# Design review: a minibinder for an ASCH domain-containing protein

Target, an ASCH domain-containing protein: MTSESTPPADFASLPWAEFGFPGPLRDQLVGAILDGSKTSTTGLVVDYEHEGEALPEAGDRLVVVDSDERPVVVIEVTGVRVVPLADVDLAHVVDEGEGDTSVAEWRAGHERFWHGEEVRRALEDPGFTVDDTTQVVLERFRLIADLRLDDRSDANTP

Starting binder: RLHAGDVRALKAYLRVLLRRLLEREPEVRGLSARDAARVFMAYVREQTEPEYLRGLPLSYAVRVYREFMEEEAR

All structures and binding effects described here were computed, not measured.

## Helix 1 and its supporting contacts

Round 1 tested V7→S with Y60→F, and predicted binding worsened. In the starting binder, V7 on helix 1 lay against target E18, G20 and F21, while Y60 on helix 5 hydrogen-bonded to target E18 and covered F21 and P22. Serine offered less nonpolar surface and phenylalanine lacked the hydroxyl, but the variant could not be placed reliably, leaving the cause open.

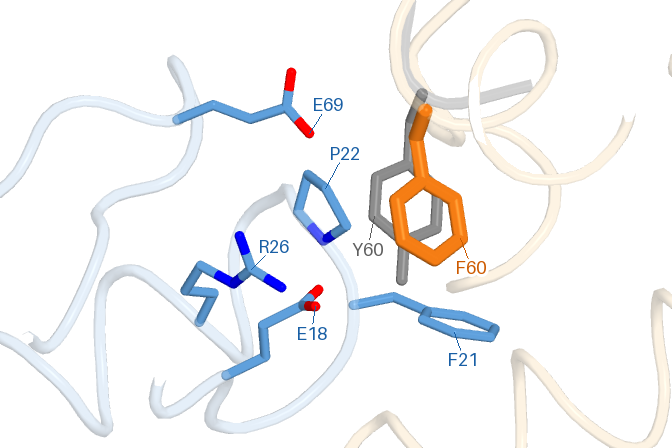
Y60→F near target E18, F21 and P22, with the variant laid onto the earlier pose (old side chain gray, new orange, target residues blue). The close-ups each come from a single predicted structure, whose polar contacts are dashed; the text follows the consensus of the predictions, so the two can differ.

In round 2, D6→L with A12→G seemed to disfavor modelled complex formation relative to the start. On helix 1, D6 had sat near the like-charged target D47, and A12 had grazed target E51 and A122. No dependable pose emerged, although glycine may have loosened the helix enough to outweigh any relief of repulsion.

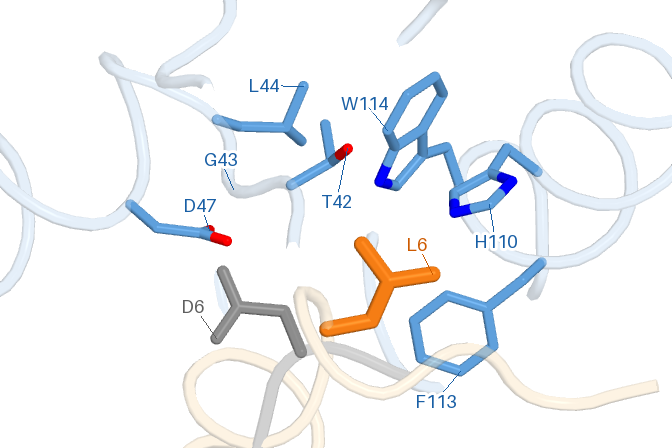
D6→L near target L44, D47 and F113.

The round 3 binder, bearing H3→N and L14→G, was predicted to engage the target far less tightly. H3, in the N-terminal loop, had hydrogen-bonded to target E98 and rested on G109 and H110; L14, on helix 1, had met target F21. The variant's placement was uncertain, so lost packing and a weakened helix were only possible explanations. The start remained the working design.

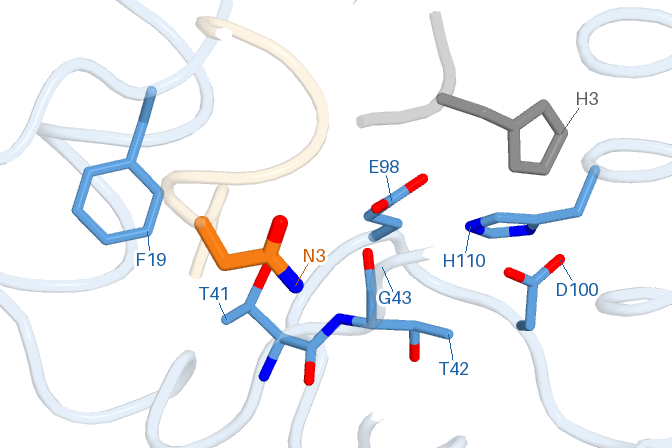
H3→N near target E98 and H110, with the variant laid onto the earlier pose.

With A9→I in round 4, recognition of the target was expected to improve greatly. The alanine on helix 1 had scarcely reached target D47, V119 and A122, whereas isoleucine packed against target D47, F113, V119 and L123. Filling this largely nonpolar space apparently outweighed losses elsewhere, including binder R8's hydrogen bond to target Y48. The substitution was carried forward.

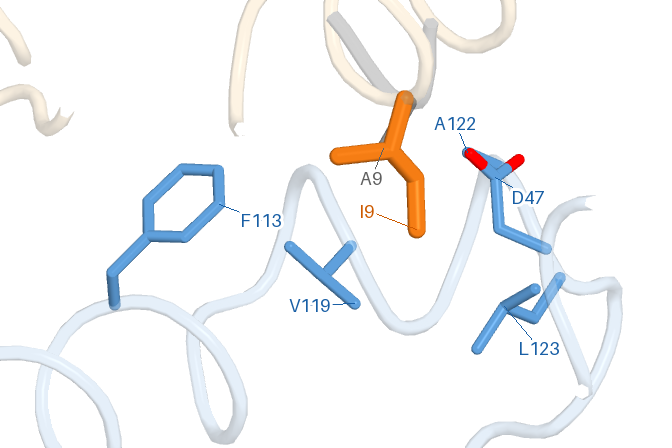
A9→I among target D47, F113, V119 and L123.

Under R1→S and R20→E in round 5, the computed interaction was favored, and both joined the working design. On helix 1, R20 had faced another positive charge, target R121; glutamate formed a salt bridge there instead. At the N-terminus, serine gave up R1's hydrogen bond to the backbone of target E98 and found no steady partner. The charge reversal was the likelier contributor, though it was not isolated.

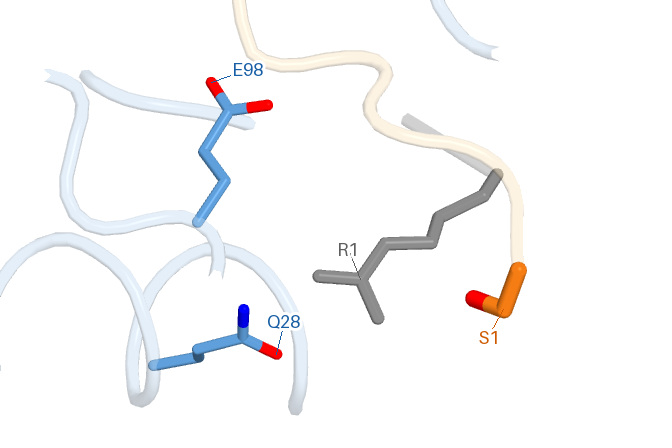
R1→S near target Q28 and E98.

Round 6 examined Y60→V, and predicted binding held. Valine lost the hydrogen bond to target E18 but still touched F21 and P22, while binder S59 gained a hydrogen bond to target E69. The tyrosine hydroxyl thus appeared dispensable, but without an overall gain Y60 stayed.

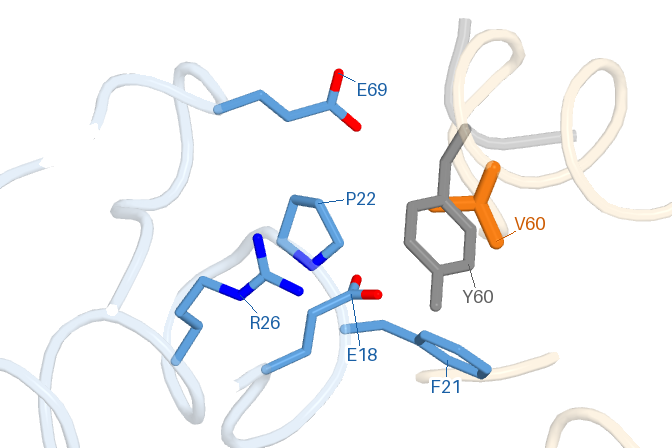
Y60→V near target E18, F21, P22 and E69.

Relative to the working design, G5→A with E20→R in round 7 appeared to disfavor the modelled complex. Position 5 on helix 1 kept its backbone hydrogen bond with target G20, while arginine turned the salt bridge to target R121 back into a pairing of like charges. This agreed with round 5, though a cost from alanine's added methyl could not be excluded.

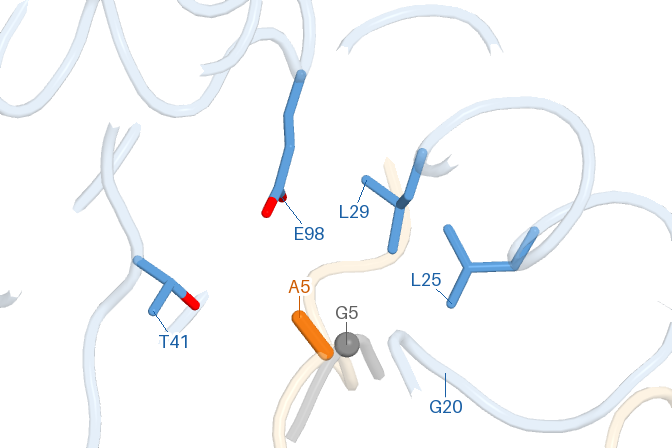
G5→A near target G20, L25 and T41.

Carrying A4→G and Y13→I, the round 8 binder was predicted to bind far less tightly. A4 had packed against target F113, which glycine only brushed. Isoleucine kept Y13's contact with target E118 but traded R121 for V119 and A122. Both new residues are poorer helix formers than alanine, and either altered packing or a less stable helix 1 could have contributed.

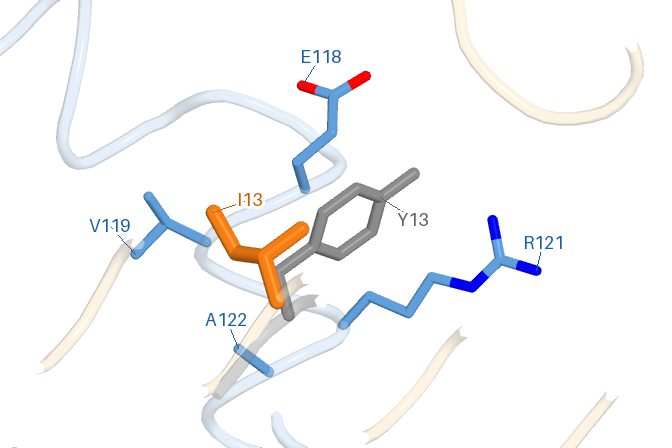
Y13→I beside target E118, V119, R121 and A122.

## Around target E18, F21 and P22

With L2→Y and R63→K in round 9, recognition was expected to continue about unaltered, and neither was kept. In the N-terminal loop, tyrosine exchanged leucine's contact with target F113 for L25 and E98. On helix 5, lysine lost arginine's packing against target W16 but preserved the salt bridges to E18 and E69, suggesting that either positive side chain could serve.

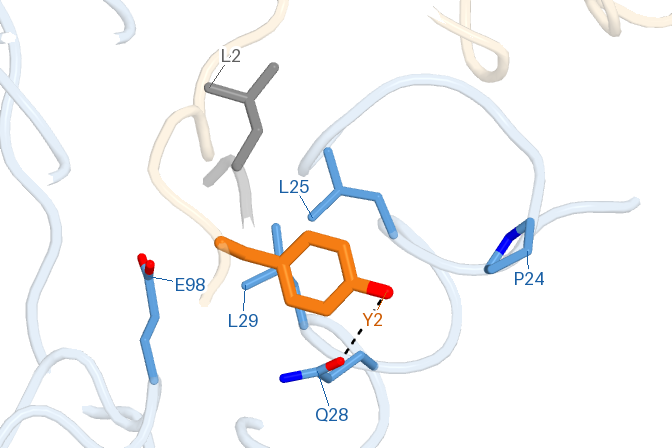
L2→Y near target L25 and E98, with the old binder laid onto the new pose.

Under V7→H and L56→I in round 10, the computed interaction was essentially unaffected. Histidine retained valine's packing and hydrogen-bonded to target E18, while isoleucine in the loop before helix 5 still met target F21. Binder K11 and Y60 lost their polar links to that same glutamate, perhaps cancelling the gain. The working design stood.

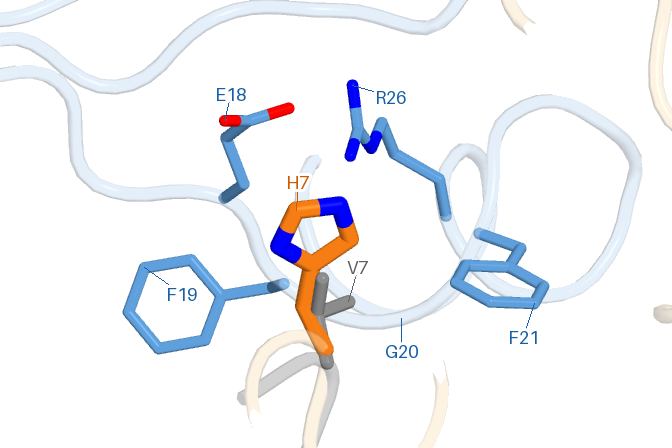
V7→H beside target E18, G20 and F21.

Round 11 tested L56→R alone, and predicted binding worsened sharply. Arginine made a salt bridge to target D68 and a backbone hydrogen bond with P22, but abandoned leucine's contact with F21. Binder V7 and L53 also came off that ring. The new polar contacts apparently could not replace a nonpolar cluster around target F21.

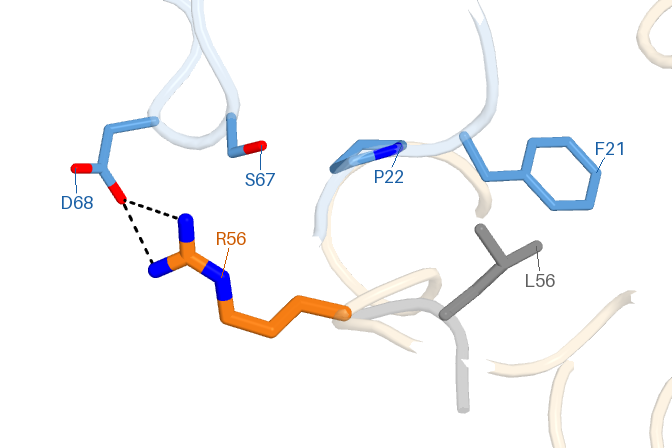
L56→R near target F21, P22 and D68.

In round 12, V7→R with Y60→V seemed to disfavor modelled complex formation strongly. The pose shifted: arginine reached target F19 and formed a salt bridge with E139, while V60 lay against target E69, so both positions left F21. Since Y60→V alone had been tolerated, the long, charged arginine was the probable cause, by itself or in combination.

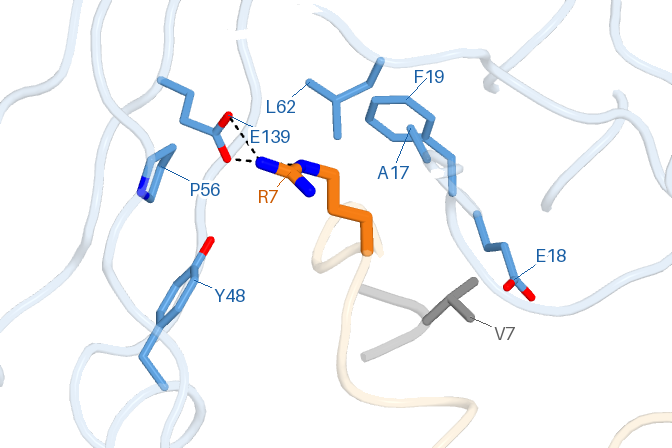
V7→R near target E18, F19 and E139.

The binder bearing Y60→L in round 13 was predicted to engage about as tightly as the working design, and was not adopted. Like valine in round 6, leucine covered target F21 and P22 without hydrogen-bonding to E18. Nonpolar packing again looked like this position's main job.

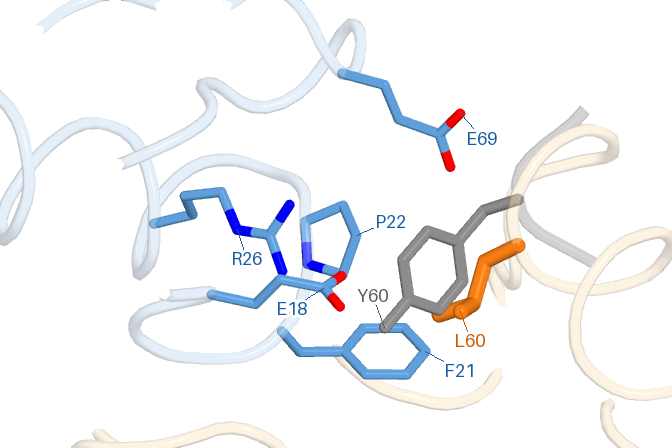
Y60→L near target E18, F21 and P22.

## The charged edges

With R8→V and L53→A in round 14, recognition was expected to deteriorate. R8 on helix 1 had formed salt bridges with target D47 and E53; valine touched target E51 and E53 without balancing their charge. On helix 4, L53 had packed against target F21 and E118, whereas alanine hardly reached the ring. Either loss could have accounted for the result.

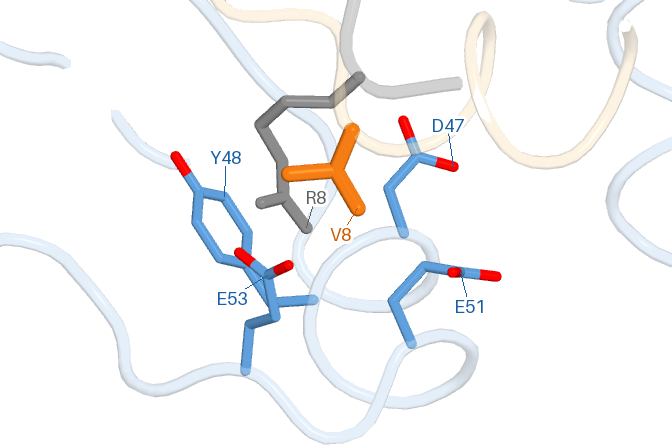
R8→V near target D47, Y48, E51 and E53.

Under H3→F and V16→Y in round 15, the computed interaction was disfavored. Phenylalanine met target F113 but gave up histidine's hydrogen bond to target E98. On helix 1, tyrosine leaned on target R121, which valine had only skimmed, and binder E20 lost its salt bridge there. The added aromatic packing may not have repaid those polar losses.

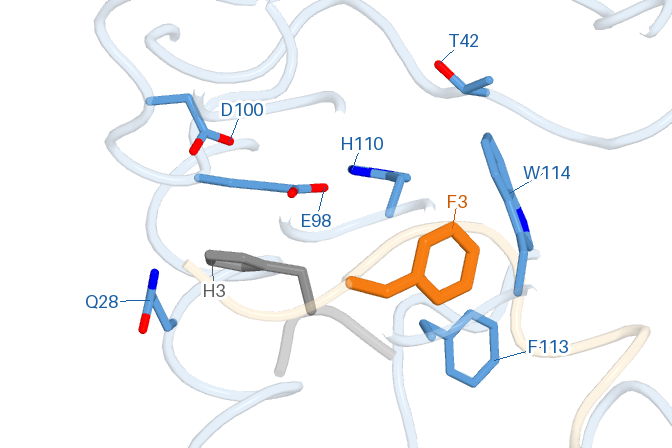
H3→F near target E98, H110 and F113.

Round 16 paired L56→K with R63→H, and predicted binding fell steeply. Lysine left target F21 for a salt bridge with D68, much as arginine had. Histidine stayed against target W16 but lost the salt bridges to E18 and E69. Round 11 made the charge at binder position 56 suspect, although both substitutions may have hurt.

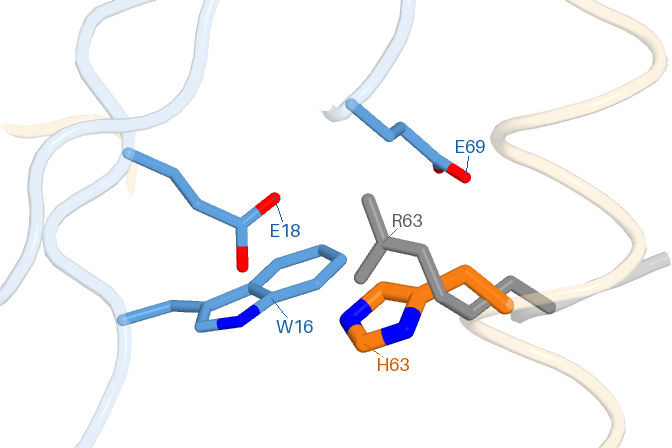
R63→H near target W16, E18 and E69.

## Target F113 and the binder's N-terminal loop

In round 17, D6→S seemed to leave modelled complex formation unaffected. Serine removed the negative charge near target D47 and settled against target F113, so the original repulsion was probably mild. D6 was retained.

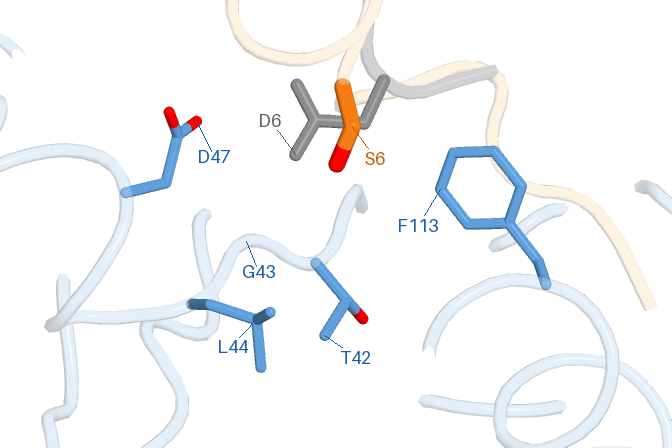
D6→S near target D47 and F113.

The round 18 binder, bearing L10→M, was predicted to engage the target more tightly and became the working design. Leucine on helix 1 had spanned target F21 and F113; methionine kept both and also reached target E118 and V119. Its longer, flexible chain plausibly followed this surface more closely.

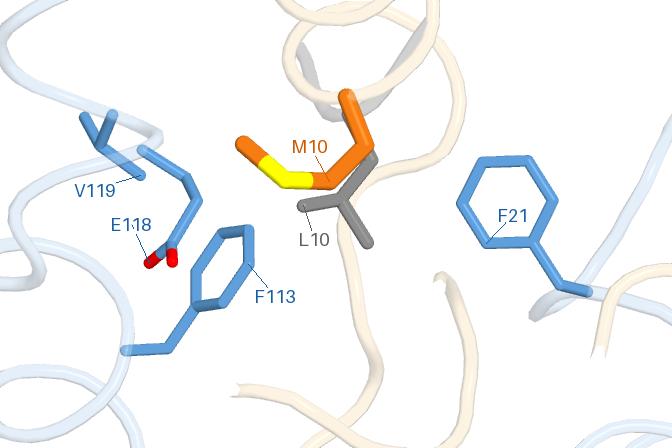
L10→M among target F21, F113, E118 and V119.

With H3→D and P50→N in round 19, recognition was expected to improve, and both were kept. Where histidine had rested on target G109, aspartate formed a salt bridge with target K38 and a hydrogen bond to T41, despite nearby E96 and E98. At loop position 50, asparagine had less contact with target E118 than proline. Binder S1 also gained a hydrogen bond to target E98, and binder L2 met target G20 and F21. These contacts pointed to a better-seated N-terminus, though neither substitution was tested alone.

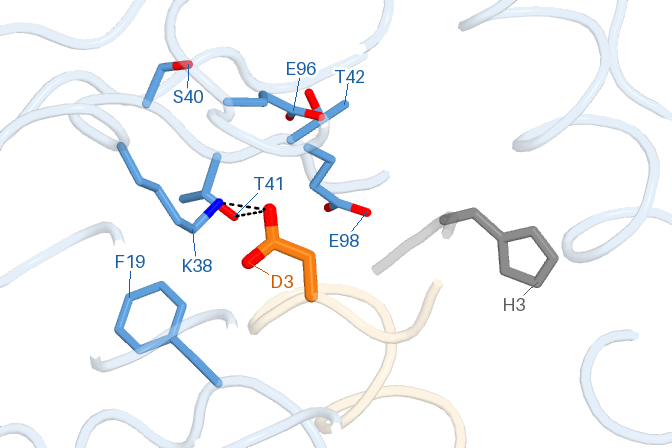
H3→D near target K38, T41, E96 and E98, with the old binder laid onto the new pose.

## The whole interface

The best design came from round 19 and carried R1→S, H3→D, A9→I, L10→M, R20→E and P50→N. Its interface was modelled with confidence, and its predicted binding was far better than the start's.

Final binder: SLDAGDVRIMKAYLRVLLRELLEREPEVRGLSARDAARVFMAYVREQTENEYLRGLPLSYAVRVYREFMEEEAR

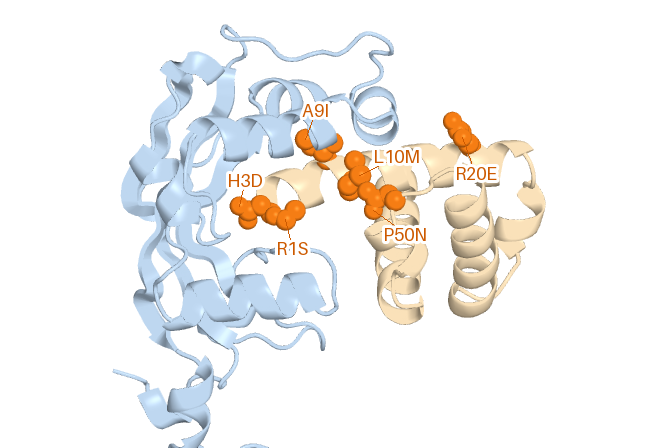
The final complex, with the target pale blue, the binder pale orange and side chains that differ from the start as orange spheres.

The predictions favored a nonpolar center on helix 1. The clearest evidence was for isoleucine at binder position 9, beside target V119, and methionine at 10, spanning target F21 and F113. Binder V7, L53, L56 and Y60 completed the cover over target F21. Position 60 accepted valine or leucine, and histidine at 7 was tolerated together with isoleucine at 56.

Around that center, the favored designs matched charges, though this evidence came from paired substitutions. They placed acidic binder residues at 3 and 20, facing target K38 and R121, and basic ones at 8, facing target D47 and E53, and at 63, facing target E18 and E69.

The predictions argued against long, positive side chains at binder positions 7 and 56, where new salt bridges came with lost packing on target F21. Every variant that introduced glycine into helix 1 also fared worse, although each carried another substitution.